Mutating a nanobody against a Bacteroidales stress-response A/B barrel protein

The target is a stress-response A/B barrel domain-containing protein from Bacteroidales.

Target sequence: MYRHIVLFKFRDDIDSLNREKAFLSFKEEIEALPAIIPTIKEIEVGKNKNESEVWDICLNSLFESLEDIKAYGLHPAHQEIAAKLKPLLTSRSCVDYKSWID

Starting nanobody, numbered sequentially rather than by an antibody scheme: EVQLVESGGGVVQPGGSLRLSCAASGFTFSRYLYYWYRQAAGIERELIAAITSSGYPLYVDSVKGRFTISRDNSENTMYLQMNSLRAEDTGLYYCARHRAGALGRGGTGDFIDSWGQGTLVTVSS

Predicted complex (target, then binder):
Amino acid sequence: MYRHIVLFKFRDDIDSLNREKAFLSFKEEIEALPAIIPTIKEIEVGKNKNESEVWDICLNSLFESLEDIKAYGLHPAHQEIAAKLKPLLTSRSCVDYKSWID
Amino acid sequence: EVQLVESGGGVVQPGGSLRLSCAASGFTFSRYLYYWYRQAAGIERELIAAITSSGYPLYVDSVKGRFTISRDNSENTMYLQMNSLRAEDTGLYYCARHRAGALGRGGTGDFIDSWGQGTLVTVSS
Repeated sequence: MYRHIVLFKFRDDIDSLNREKAFLSFKEEIEALPAIIPTIKEIEVGKNKNESEVWDICLNSLFESLEDIKAYGLHPAHQEIAAKLKPLLTSRSCVDYKSWID
Repeated sequence: EVQLVESGGGVVQPGGSLRLSCAASGFTFSRYLYYWYRQAAGIERELIAAITSSGYPLYVDSVKGRFTISRDNSENTMYLQMNSLRAEDTGLYYCARHRAGALGRGGTGDFIDSWGQGTLVTVSS
């Protein structure tokens, strides 16, 4: 199994109310995707609680293969959701790794 | 008792429109994600659309651009507006409720915990 982990950082000019609203919308929309994209085995969007780090949001997901991660990234339903968040972000980072405990 | 009741099915010509309703009772409607499925004769039910608790719609490719899912939490009702109907859209249309706590899980997922009885849509050529 493979984990797809994405970290997001909001632009500094986004106030706390709009950050919360964007987070809650992104979380619900992303976590509904397994119904449409059945290759998603698990997906969760969480808010960073480590105040010493700069990242605001983590997307943590589980797939059977790297090919399934690529197909997920290209899927129109995912792209529509991602496009809504993108203008609010200043940074994004991503790792994919083989999970030994999944 | 959890109940989902579909209505609004009927006979329509190709290119026509119908609006389906799914009336819910026996639970807090606003807290759930809902689906529309359809079943043609001799085929398994297929997912066609989903709507999140906040009203964000999701569609399969075959209906995207023609169908619009929506919800009205004050009326405890979900809707499916179907436009540009085709013969292949003929079938029984079911509304369904997402199992609580099953968001973010897929694959073999038994993520539906309640079904309506269905409403028939016939697109006659």

Every structure and binding outcome here is computed rather than measured.

The first trial makes G104D and F111L in the binder's CDR3. G104 forms backbone hydrogen bonds with target E31 and I43, and F111 rests on target A35. Consider this pair a step back, as it tends to worsen predicted binding. No reliable pose emerges. An aspartate beside target E31 could be repelled, but the smaller side chain at 111 may also matter. The start remains the working design.

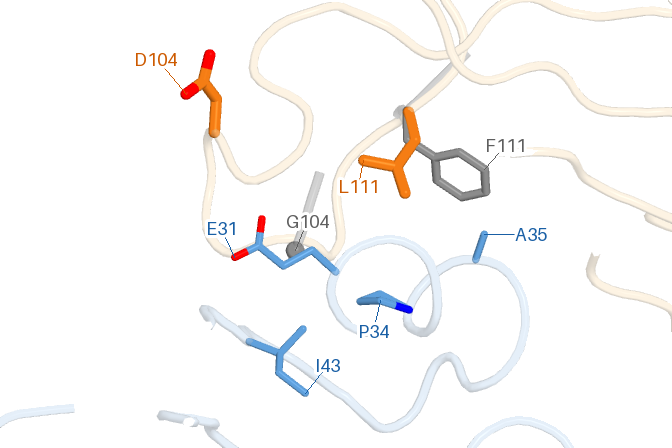
G104D and F111L laid onto the earlier pose near target E31, P34, A35 and I43, with old side chains gray, new ones orange and target residues blue. These views use one predicted model apiece and draw its polar contacts as dashes; the discussion ignores those that don't recur across predictions.

Next come S53T and R105K. In CDR2, S53 hydrogen-bonds to target E28, while R105 forms a salt bridge with target E42. The modelled interaction benefits, and this becomes the working design. T53 keeps the hydrogen bonds and adds packing against E28, whereas K105 only grazes target P34 and K41, and binder S54 loses a hydrogen bond to E28. Threonine's extra methyl may outweigh these losses, though neither mutation is tested alone.

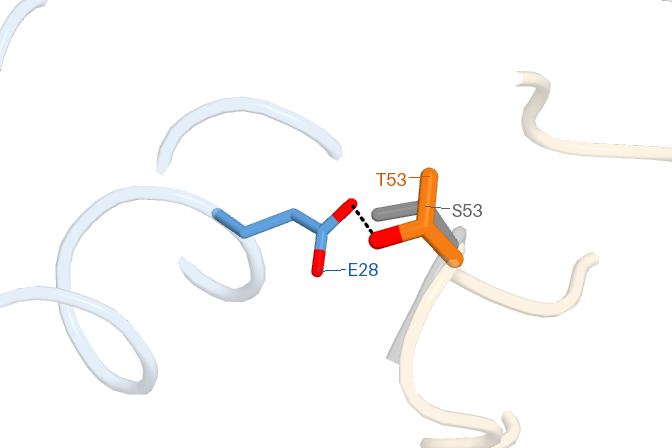
S53T beside target E28.

The third trial pairs S54Y with L103K. S54 only brushes target E28, and L103 lies against target E31 and A32. The variant is predicted to perform far worse than the working design and has no dependable pose. Lysine may be a poor substitute for leucine's nonpolar packing, even near a glutamate.

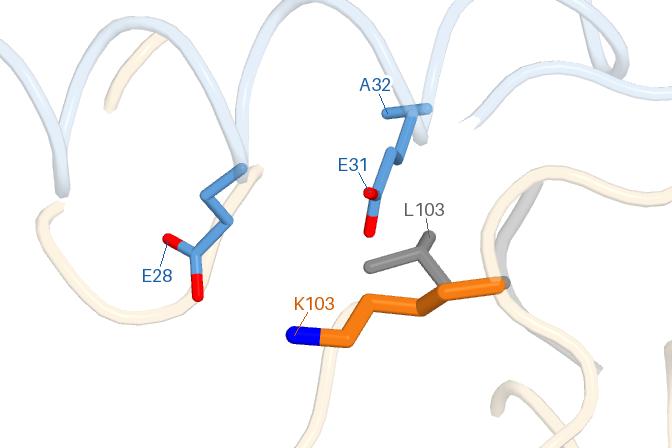
L103K near target E28, E31 and A32.

Y56H and L58V shrink two CDR2 side chains. Y56 contacts target E29, I81 and K84, and L58 contacts target A32 and I36. Swapping them in is expected to leave a much weaker binder. The complex is unresolved, but shorter side chains plausibly cover less of this helical surface.

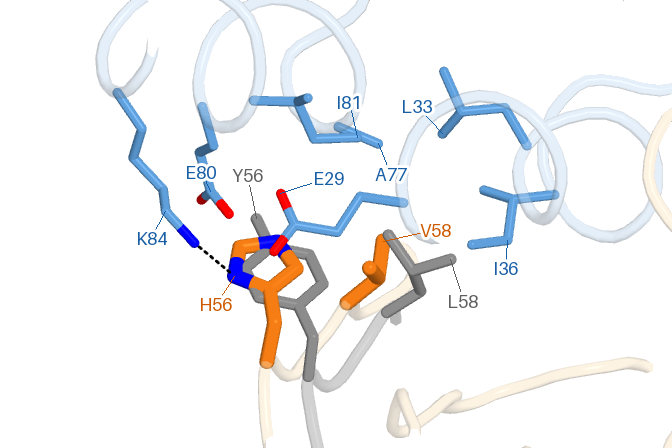
Y56H and L58V among target E29, L33, I36, I81 and K84.

Y59F and K105A alter light contacts, those of Y59 with target I36 and of K105 with target P34 and K41. Together they tend to worsen predicted binding sharply, leaving no trustworthy pose. Such marginal contacts do not explain so large a loss.

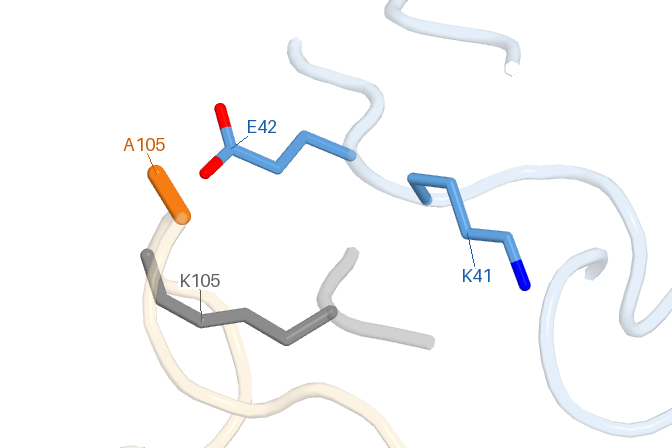
K105A laid onto the earlier pose near target K41 and E42.

The sixth trial combines Y56F with G106Y. Y56 sits against target E29, I81 and K84, and G106 makes a backbone hydrogen bond with target K41. The computed interaction suffers. F56 keeps the ring's contacts and adds target E80, while Y106 leans on K41 without the hydrogen bond. Binder L103 gains contact with target E28, but binder K64 loses its salt bridge to E80. The added packing apparently fails to repay the lost polar bonds.

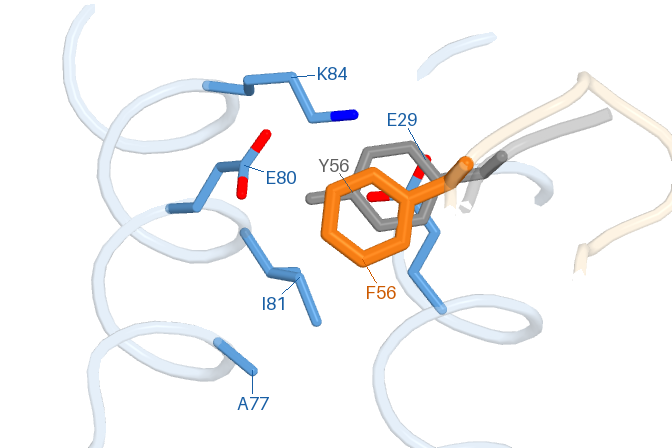
Y56F near target E29, A77, E80, I81 and K84.

S54R and G104N replace the serine that brushes target E28 and the glycine bonded to the backbone of target E31 and I43. In the prediction, this variant falls far below the working design. It has no credible placement, so an unsuitable arginine cannot be told apart from a disturbed CDR3 backbone.

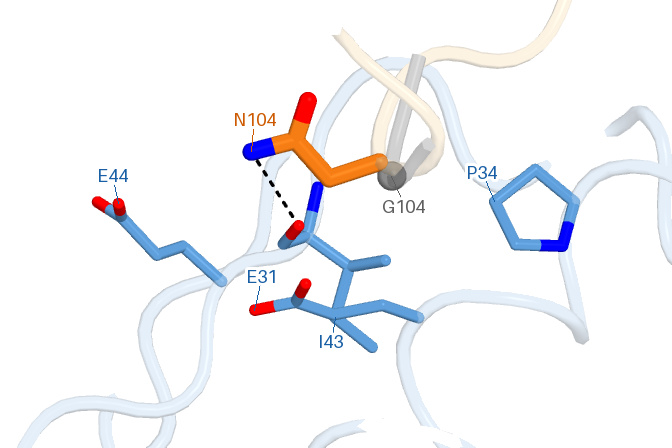
G104N near target E31, P34, I43 and E44.

The eighth trial pairs S54Y with L103D, again changing the serine beside target E28 and the leucine on target E31 and A32. The swap is predicted to give a far weaker binder, with no settled pose. Aspartate would trade leucine's packing for a negative charge on an acidic surface. That is a plausible cause, but both charged replacements at 103 come with S54Y, so neither is isolated.

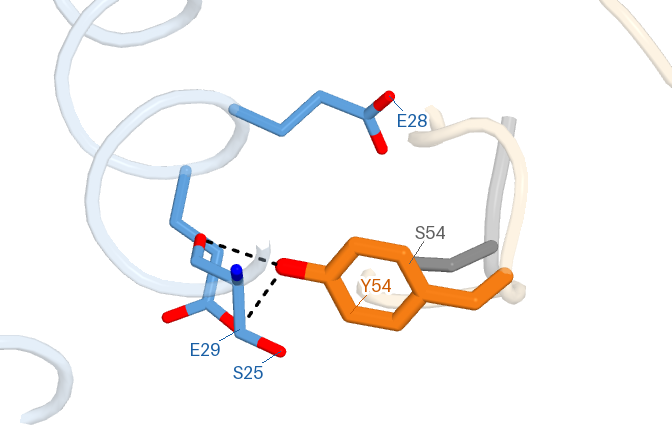
S54Y near target S25, E28 and E29.

T53S and G106A change the threonine that grips target E28 and the glycine bonded to target K41. Consider these costly, since predicted binding drops steeply. The binder cannot be placed reliably. Serine at 53 supports a defined pose in the starting design, so suspicion leans toward position 106, where the loop may need glycine's backbone freedom.

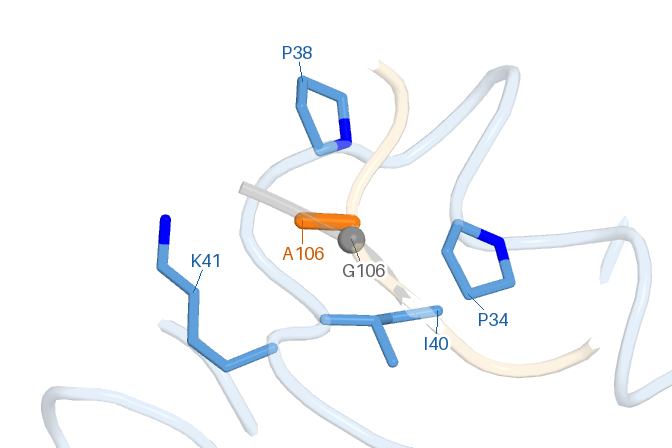
G106A near target P34, P38, I40 and K41.

The tenth trial makes A102V and G109T, at CDR3 positions with no lasting target contact. The predicted interaction benefits, and both mutations join the working design. Neither new residue holds a contact either, but the interface shifts. Binder V60 reaches target I36, L103 trades target A32 for E44, G106 now bonds to the backbone of target I40, and G104 loses its backbone bonds to target E31 and I43. The branched side chains may act indirectly by reshaping the loop.

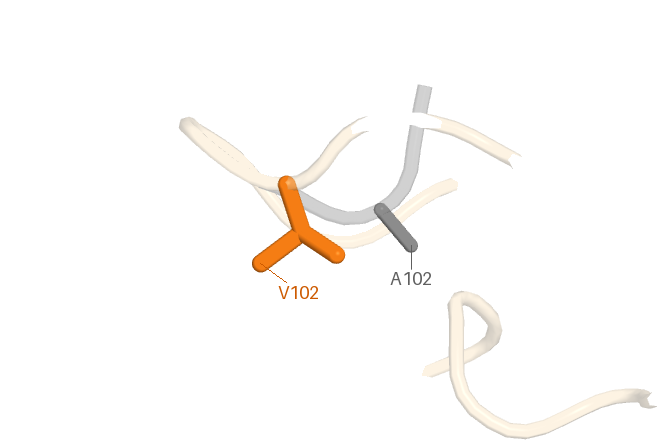
A102V, with no target residue close enough to draw.

T53N and G106R follow. T53 hydrogen-bonds to and packs against target E28, and G106 has its backbone bond to target I40. The variant is computed to perform far worse than the working design and yields no clear pose. Asparagine may fit E28 less well, and losing G106 may again strain the loop.

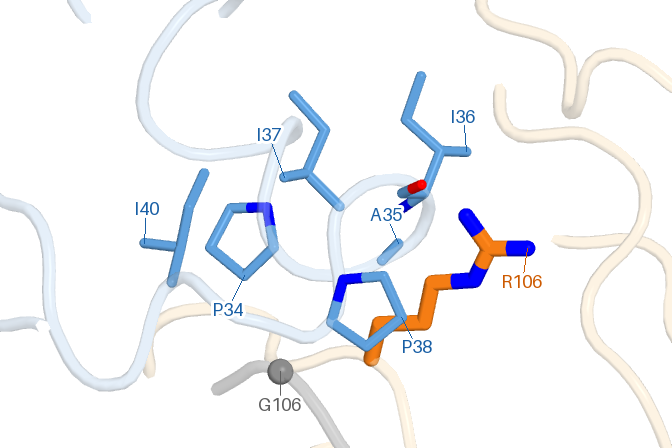
G106R laid onto the earlier pose near target P34, A35, I36, P38 and I40.

The twelfth trial makes Y56H and Y59M. Y56 now rests on target E29 and I81, while Y59 skims target I36. These mutations are expected to weaken the binder greatly. M59 skims I36 much as before, but H56 keeps only E29. Losing the hydrophobic contact with I81 is the likeliest visible cause.

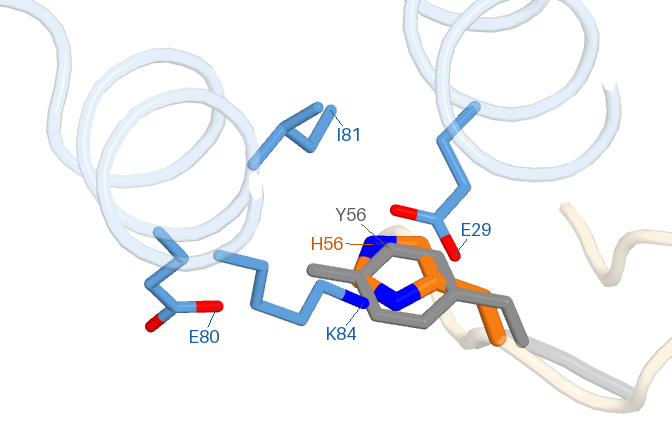
Y56H near target E29, E80, I81 and K84.

S54G and Y59D replace residues in faint contact with target E28 and I36, respectively. The pair tends to worsen modelled binding severely. G54 makes a backbone hydrogen bond to E28 and D59 stays marginal, but the binder's L33 loses its packing on E28. Extra flexibility in CDR2, or a charge near the nonpolar I36, could be responsible.

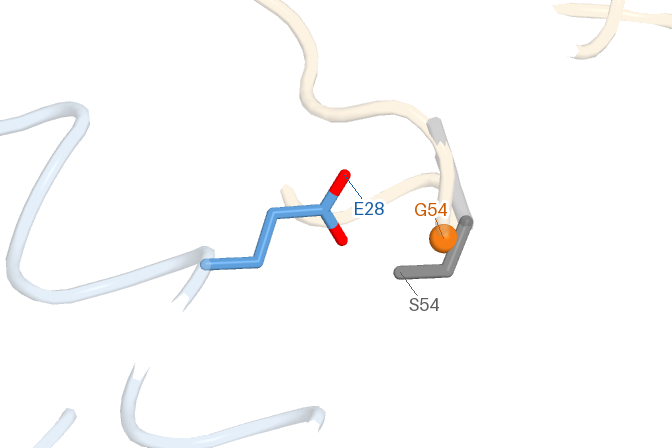
S54G beside target E28.

Next are Y35R and G107M. Y35, in CDR1, lies on target A35, and G107 just reaches target P38. The predicted interaction suffers badly, and no firm pose results. Arginine would bring a charge to a nonpolar patch, while methionine could crowd CDR3.

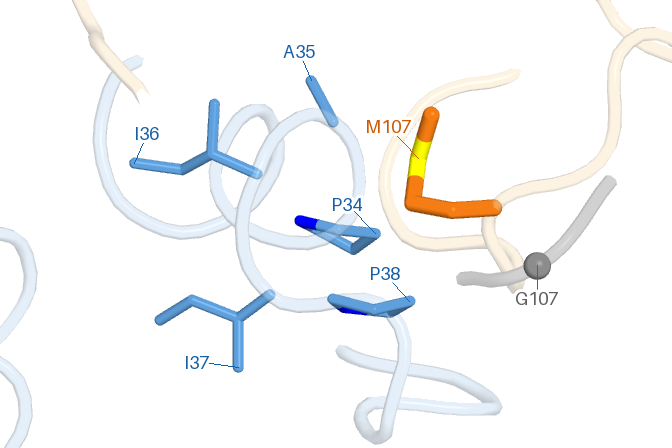
G107M near target P34, A35, I36, I37 and P38.

The fifteenth trial makes Y56R and Y59F, replacing the ring on target E29 and I81 and the ring that skims target I36. This variant is predicted to do far worse than the working design. Its placement is uncertain. Despite nearby target glutamates, a positive charge may not substitute for aromatic packing at 56, although Y59F also appears in an earlier loss.

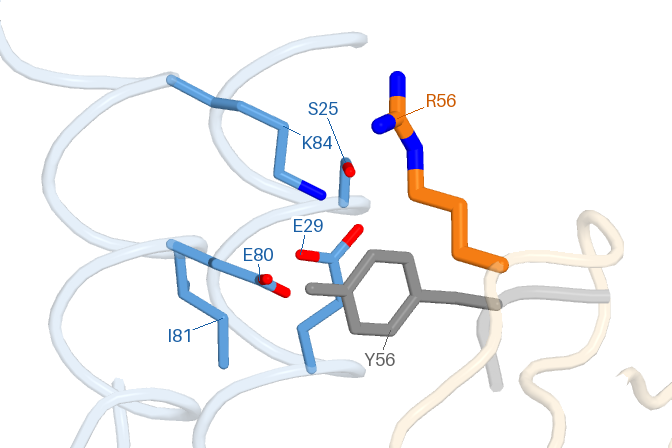
Y56R near target S25, E29, E80, I81 and K84.

T52N and Y59I change the threonine nestled against target E28 and E29 and the tyrosine at the edge of target I36. Swapping them in leaves a far weaker binder in the prediction, without a usable pose. Asparagine lacks threonine's compact branched shape, and Y59 may support the binder's own structure, but neither idea is tested separately.

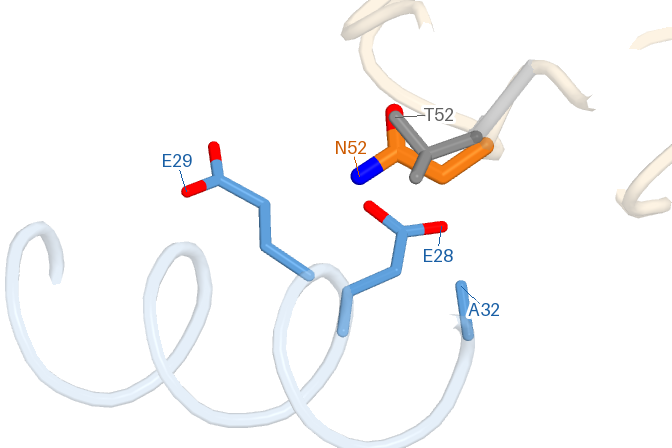
T52N laid onto the earlier pose near target E28, E29 and A32.

The seventeenth trial pairs T53R with L103F. T53 holds target E28, and L103 touches target E31 and E44. Consider this a large loss in predicted binding. R53 keeps the backbone bond and packing and replaces the side-chain hydrogen bond with a salt bridge to E28, while F103 keeps leucine's partners. These reasonable-looking contacts do not account for the drop.

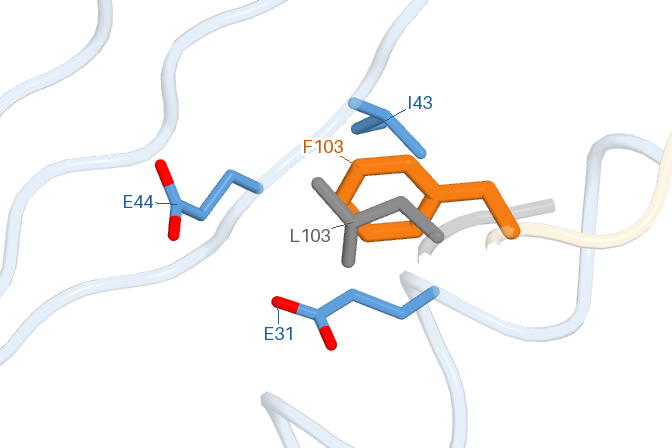
L103F near target E31, I43 and E44.

S54Y and G104V come next. S54 brushes target E28, and G104 now only grazes target E31 and P34. The modelled interaction benefits, and this becomes the working design. Y54 lies across target S25, E28 and E29, hydrogen-bonding to the S25 backbone and to E29, while V104 packs against target P34 and A35. L103 gives up target E44, and G106 loses its bond to target I40. Both new side chains seem to fill underused surface, so neither gets sole credit. The earlier losses with S54Y now point more toward the charges at 103, although CDR3 has also changed since then.

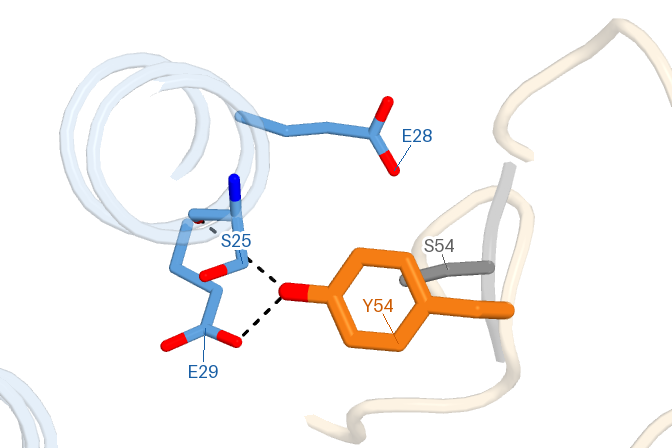
S54Y with target S25, E28 and E29.

This variant is the best overall, with predicted binding far better than the start. It carries S53T, S54Y, A102V, G104V, R105K and G109T.

Final sequence: EVQLVESGGGVVQPGGSLRLSCAASGFTFSRYLYYWYRQAAGIERELIAAITTYGYPLYVDSVKGRFTISRDNSENTMYLQMNSLRAEDTGLYYCARHRAGVLVKGGTTDFIDSWGQGTLVTVSS

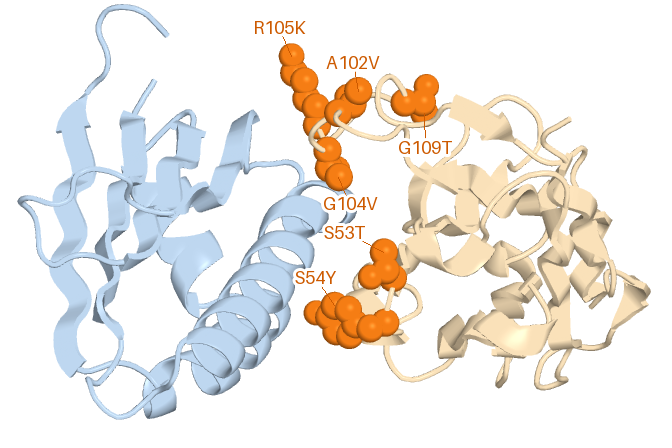
The whole final complex, with the target pale blue, the binder pale orange and side chains that differ from the start as orange spheres.

The predictions favor a binder whose CDR2 surrounds target E28 and E29 with uncharged side chains that can both pack and hydrogen-bond. That means threonines at 52 and 53 and tyrosine at 54, helped by binder L33 from CDR1. They also favor tyrosine at 56, which spans target E29 and I81 and hydrogen-bonds to target E80 in the final model. The nonpolar target stretch from A32 to I36 suits aliphatic partners, here binder L47, L58, V60 and V104, with L103 alongside on target E31. Binder V102 and T109 are favored as a pair, perhaps for loop shape.

Because every trial changes two residues, the warnings are less certain. The predictions disfavor variants that put a charge at binder position 35 or 103, shrink the side chains at 56 and 58, or replace Y59 or G106. Although the site is rich in glutamate, every variant that introduces an arginine is predicted to bind far worse, so close packing and neutral hydrogen bonds look like a better choice here than added positive charge.